Q: What is the target, and where does the binder sit?

A: It is a Sel1 repeat family protein from Pseudoxanthomonas winnipegensis, possibly a single domain. A nanobody is modelled against a site formed mostly by helices. All structures and outcomes here are computed, so read every effect on binding as a prediction.

Q: The target sequence is: MYDALGRELLADRPRPMCTNTMTTKLKKSVGPYERAEREMSQAKPSLEKAYSYLIEAQSNFDPRADYALATWYLHGRFVRRNVRKSIRLLKSACDGKVPEACFDIAVLYETGVGVKKNPRRAAIYYLKAALLGEKSAANEVARCLYYGIGFSKDVVQARVWRASMSK

The starting nanobody, our first parent, is: QVQLQESGGGLVQPGGSLRLSCAASGTLFSIFRMGWYRQAPGKERELVASITYRGNTKYAESVEGRFTISRDNVKNTLYLQMNSLKPEDTAMYYCRDPGELSWGQGTQVTVSS

The two are predicted to dock like this:
Amino acid sequence: MYDALGRELLADRPRPMCTNTMTTKLKKSVGPYERAEREMSQAKPSLEKAYSYLIEAQSNFDPRADYALATWYLHGRFVRRNVRKSIRLLKSACDGKVPEACFDIAVLYETGVGVKKNPRRAAIYYLKAALLGEKSAANEVARCLYYGIGFSKDVVQARVWRASMSK
Amino acid sequence: QVQLQESGGGLVQPGGSLRLSCAASGTLFSIFRMGWYRQAPGKERELVASITYRGNTKYAESVEGRFTISRDNVKNTLYLQMNSLKPEDTAMYYCRDPGELSWGQGTQVTVSS
Repeated sequence: MYDALGRELLADRPRPMCTNTMTTKLKKSVGPYERAEREMSQAKPSLEKAYSYLIEAQSNFDPRADYALATWYLHGRFVRRNVRKSIRLLKSACDGKVPEACFDIAVLYETGVGVKKNPRRAAIYYLKAALLGEKSAANEVARCLYYGIGFSKDVVQARVWRASMSK
Repeated sequence: QVQLQESGGGLVQPGGSLRLSCAASGTLFSIFRMGWYRQAPGKERELVASITYRGNTKYAESVEGRFTISRDNVKNTLYLQMNSLKPEDTAMYYCRDPGELSWGQGTQVTVSS
């Protein structure tokens, strides 16, 4: 659901959670996703154990697991490469508010890799990522507004978006 | 299948320079955001620099102005030019896709007086 400028409404933003990124280290209860991270951080990680932890995290509706599994299917890490499954997992992770997943989908639609090229849809996913805190996406939203890609051309809003990256 | 190979680390004096390289392969790898991360002894891994498909860069505050990330999409190679190195830059350096959980072997950078 988006406003007139294509921005996603933020009514469902979690509270009391302060961060929406996978890269921010917080002291949380140790769940299966964190166990997968720990296993993969060892000198000789077991991909089988990490995969099992990711599947458990996925069954517990942790969207970070969908994002990690999407990258494994995209690259054929431990599993046979499957681009279609990777894209489905990226979409699931993006729906679960993983900003990096939204950004990756935007790039896929912009380039036409694995999906039919769709610059309008790419712009919408860049906006989703930016609203979730992915600052690199704000620059892409600014570009899309400046050239009218997926949105009506709006140079003033493009400048607002570009200025938000410097802060 | 995507493989990441970091190289270019070593021992340097304070104020010195190093250029790290990361060779990557895979048909889809070149379109995603890539980053350099580092881990000093006893510390958690941190993002040093990232670069997107369209060349948008981001730097940790501690390295901005001294380090430059770049990529060569023809060679499928990621670079980190590190100038004005300080002892606090001593760490194992890794390149990776942000979604990837695996960490390669990395390349050691040691800045010692």

Numbering runs sequentially along each chain, without an antibody scheme. What do the binder replacements F32→H + L101→I do?

A: Predicted binding is essentially unchanged, so the parent stays. In CDR1, H32 trades packing against target L74, D104 and L108 for contact and a hydrogen bond with H75. In CDR3, I101 still occupies the target's nonpolar patch at A36, M40 and L54.

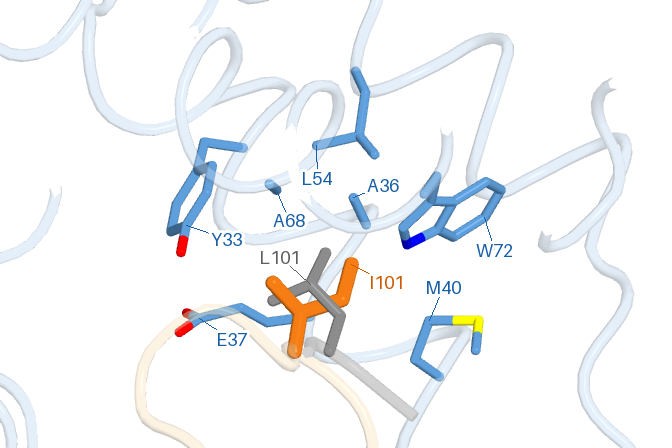
L101→I beside target A36, M40 and L54, with the old side chain gray, the new one orange and target residues blue. In every panel, a dashed line is a polar contact in that particular model; the description keeps to bonds found in a majority of the models.

Q: What about T27→V + G99→S?

A: The modelled interaction gets weaker. CDR1 position 27 makes no lasting contact either way. In CDR3, S99 meets target Y67 and hydrogen-bonds to T71, as the glycine backbone does. These contacts do not explain the decline.

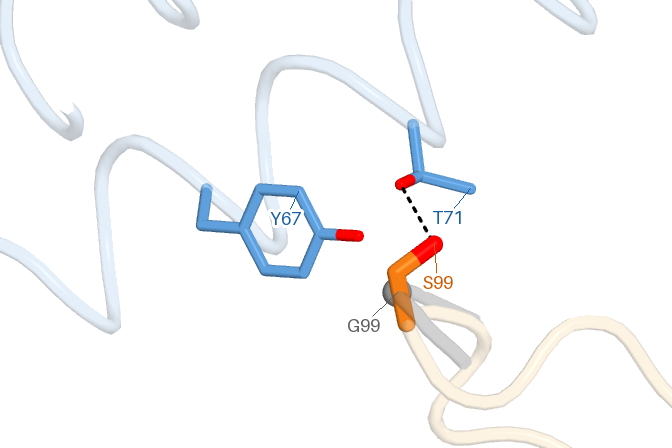
G99→S with target Y67 and T71.

Q: And Y53→H + K58→E?

A: This CDR2 pair is predicted to boost binding and becomes the parent. Y53 rests against target V107 and T111, whereas histidine keeps V107 and hydrogen-bonds to E110 and Y126. Binder K58 only grazes target K135, but glutamate packs against it and bonds to the S136 backbone, despite the like charge of nearby E134. Either replacement could supply a better polar match.

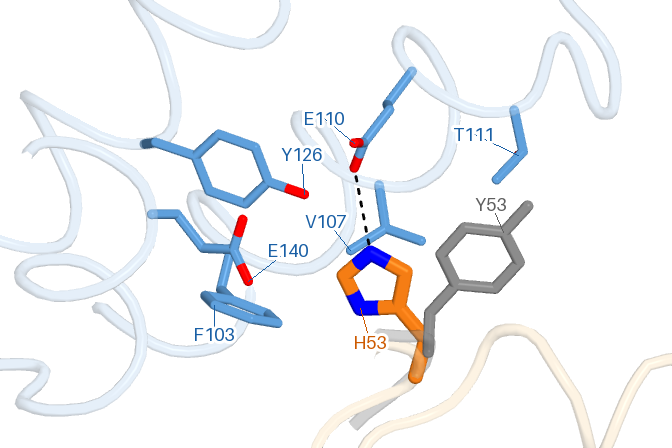
Y53→H among target V107, E110, T111 and Y126.

Q: How does F32→Y + E58→Q fare?

A: It is predicted to be neutral and is not kept. Y32 retains the ring's contacts with target L74 and H75 and adds a hydrogen bond to H75, while Q58 loses the bond to target S136. The two effects may cancel.

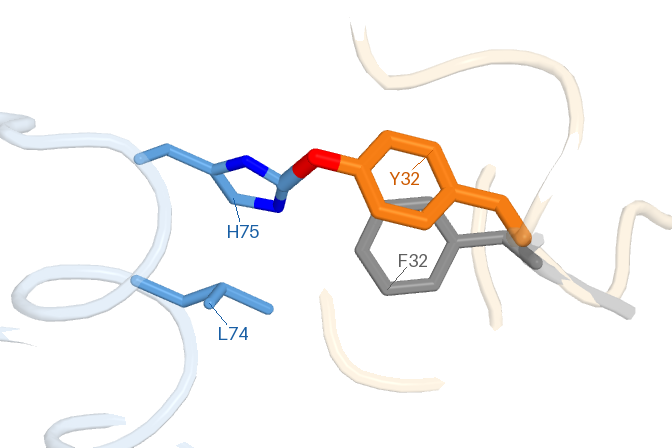
F32→Y next to target L74 and H75.

Q: What happens with S50→T + R54→Y?

A: Predicted binding is sharply reduced. Both sit in CDR2, where position 50 hardly engages the target. R54 forms salt bridges with target E110 and E140, which uncharged tyrosine cannot reproduce. That loss is the likely cause.

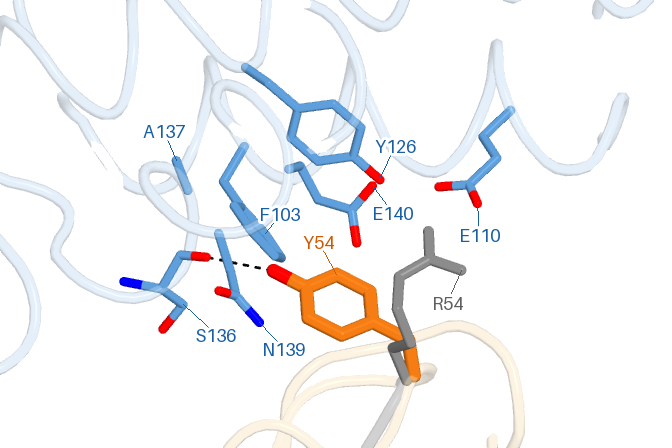
R54→Y near target E110, Y126 and E140.

Q: And R33→K + L101→S?

A: The variant is computed to be unfavorable. In CDR1, K33 preserves the salt bridge to target E134, exchanging contact with F103 for S136. Small, polar S101 gives up leucine's packing against target Y33, A36, E37, M40 and L54, probably the greater cost.

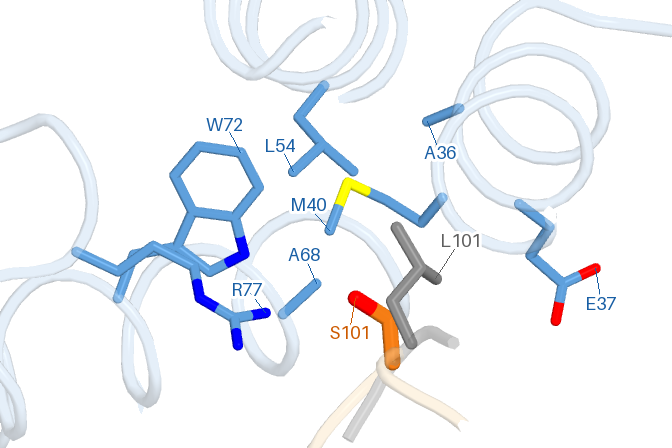
L101→S with target A36, E37, M40 and L54.

Q: What does R33→T + E100→S do?

A: It is predicted to be beneficial, and both replacements carry forward. Binder R33 loses its salt bridge to target E134, and binder E100 its bridge to target R77. Instead, S100 makes a backbone hydrogen bond to target W72, while binder H53 and W103 gain contact with target F103 and S41, respectively. Smaller side chains may let the surfaces settle together better.

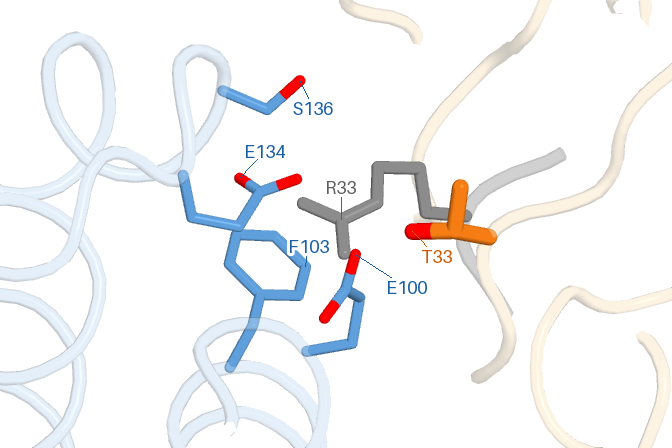
R33→T near target F103, E134 and S136.

Q: How about H53→R + S100→E?

A: This is predicted to diminish binding. R53 forms a salt bridge with target E110, and binder E100 restores the one to target R77. However, histidine's packing against target F103 and V107 and its bond to Y126 disappear. Added charge pairs apparently do not compensate for the lost fit.

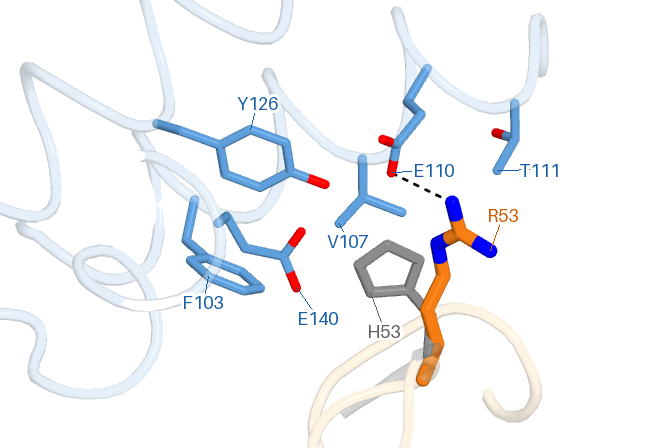
H53→R among target F103, V107, E110 and Y126.

Q: And I31→L + G99→R?

A: Predicted binding is reduced. In CDR1, L31 adds target V107 to existing contacts with T111 and V113. R99 lies against target Y67 and T71 and pairs with D104, but glycine's backbone bond to T71 is gone, as is the bond from framework R45 to target S41. A side chain at 99 may disturb the loop's placement.

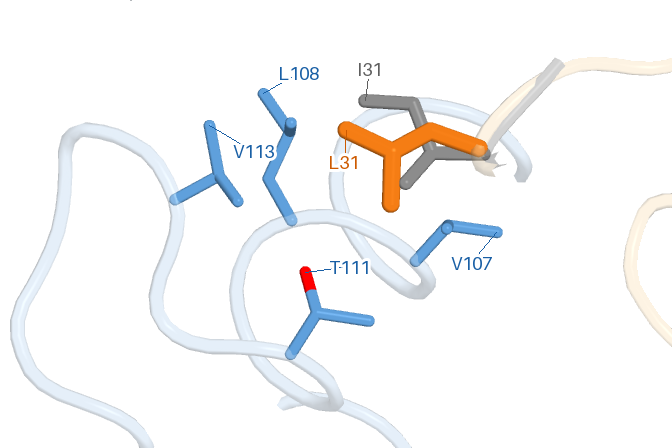
I31→L beside target V107, T111 and V113.

Q: What comes of F32→L + P98→R?

A: The modelled interaction gets stronger, making this variant the parent. L32 keeps target H75 but lets go of L74. In CDR3, P98 merely brushes target Y67, whereas arginine reaches target E100 and forms salt bridges with D104 and E134. Placing a positive charge in this acidic cluster plausibly drives the gain, though neither replacement is tested alone.

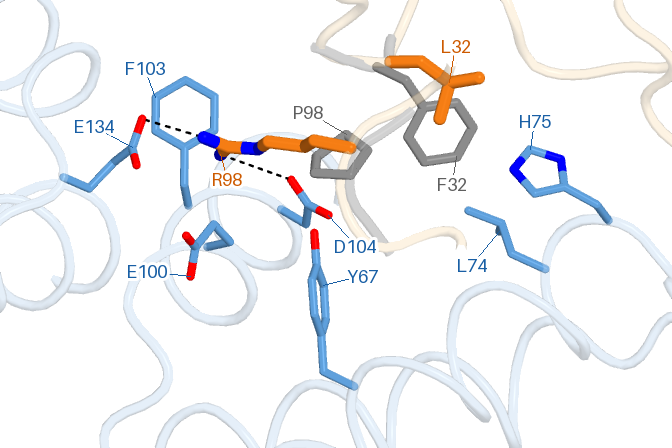
F32→L + P98→R with target L74, H75, E100, D104 and E134.

Q: What about I31→T + E58→D?

A: Predicted binding is about the same, and the parent stays. T31 loosens contact with target V107, T111 and V113, and the shorter D58 scarcely reaches target K135 and loses the bond to S136. Those contacts seem to contribute little here.

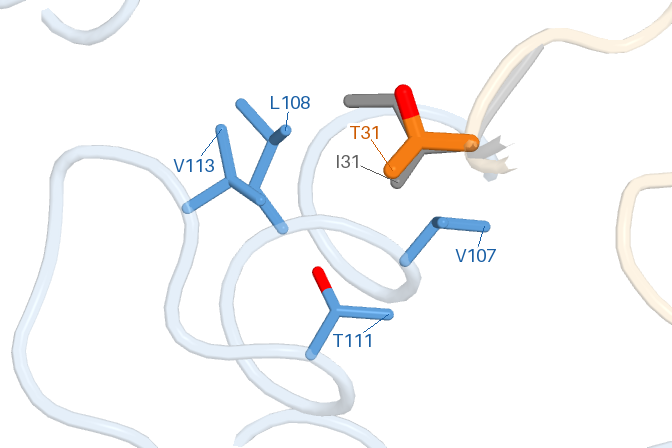
I31→T beside target V107, T111 and V113.

Q: And R54→L + S102→G?

A: The pair is predicted to be deleterious. Leucine cannot maintain arginine's salt bridges to target E110 and E140, and binder H53 and E58 also lose hydrogen bonds. In CDR3, G102 drops serine's contact with target R77. Both replacements may contribute.

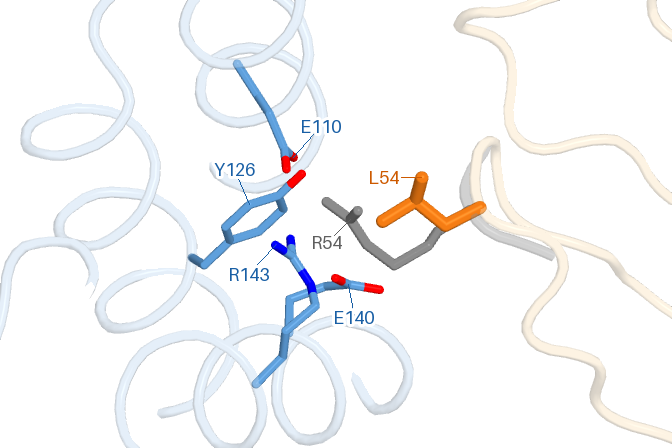
R54→L near target E110, E140 and R143.

Q: How does R54→N + G99→V compare?

A: The modelled interaction gets much weaker. N54 offers a hydrogen bond to target E140 in place of the salt bridges. V99 presses against target Y67 and T71, which glycine only skims in this parent. Lost charge at 54 and added bulk at 99 are both plausible causes, consistent with earlier variants.

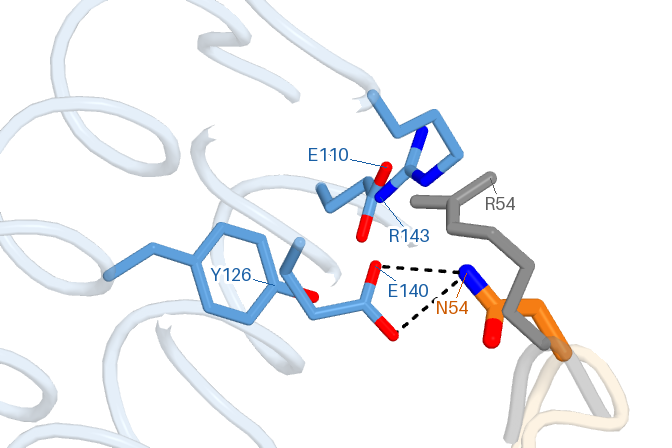
R54→N with target E110, E140 and R143.

Q: What does T33→D + S102→A do?

A: It is computed to be strongly unfavorable. Position 33 stays at the fringe of target F103, A102 loses target R77, and binder T52, N56 and E58 all shed packing contacts. Aspartate might be repelled by the target's acidic surface, but the contacts do not clearly account for so large a drop.

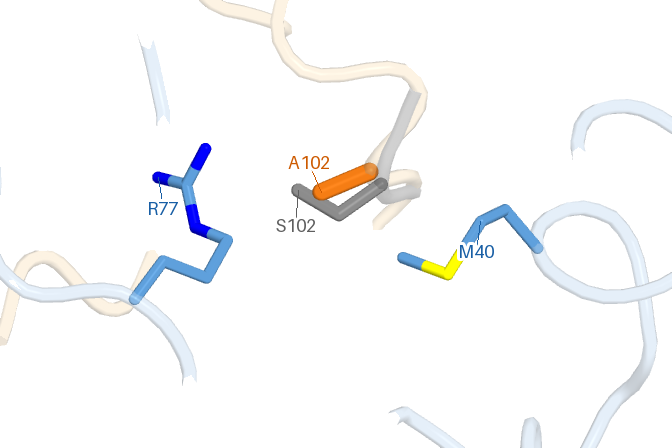
S102→A with target M40 and R77.

Q: And T33→P + H53→R?

A: This variant is predicted to diminish binding. P33 gains packing against target F103. R53 pairs with target E110 and touches T111, but again forfeits F103, V107 and Y126, while binder N56 loses its bond to target E140. Histidine's compact ring seems better suited to this mixed surface.

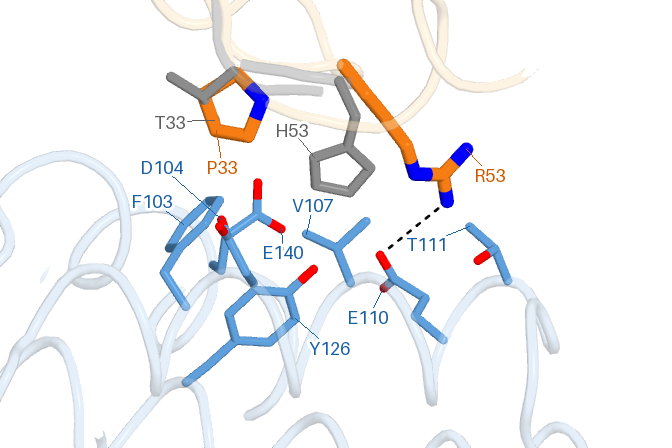
T33→P + H53→R among target F103, V107, E110, T111 and Y126.

Q: Which design is best overall?

A: It carries F32→L + R33→T + Y53→H + K58→E + P98→R + E100→S. Predicted binding is greatly improved over the start, and the interface is modelled with confidence. Its sequence is: QVQLQESGGGLVQPGGSLRLSCAASGTLFSILTMGWYRQAPGKERELVASITHRGNTEYAESVEGRFTISRDNVKNTLYLQMNSLKPEDTAMYYCRDRGSLSWGQGTQVTVSS

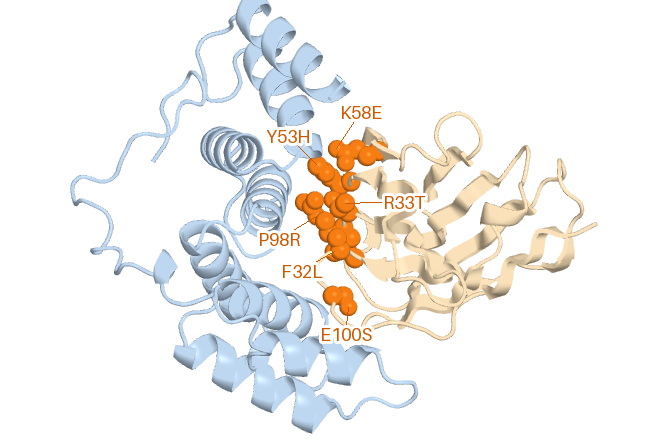
The final complex, with the target pale blue, the binder pale orange and side chains that differ from the start as orange spheres.

Q: What does this target want from a binder?

A: The predictions favor arginines facing its acidic patches: binder R54 at target E110 and E140, and binder R98 at target D104 and E134. They favor histidine at binder 53, combining ring packing with hydrogen bonds, and leucine or isoleucine at 101 against target A36, M40 and L54. Small, uncharged polar residues suit binder 33 and 100, while 31, 32 and 58 tolerate some variety.

They argue against removing the binder's charge at 54, enlarging G99, shrinking S102, or introducing aspartate at 33, arginine at 53 or serine at 101. Because replacements come in pairs, each preference is an inference. An extra salt bridge does not guarantee better predicted binding, especially when it costs existing packing and hydrogen bonds.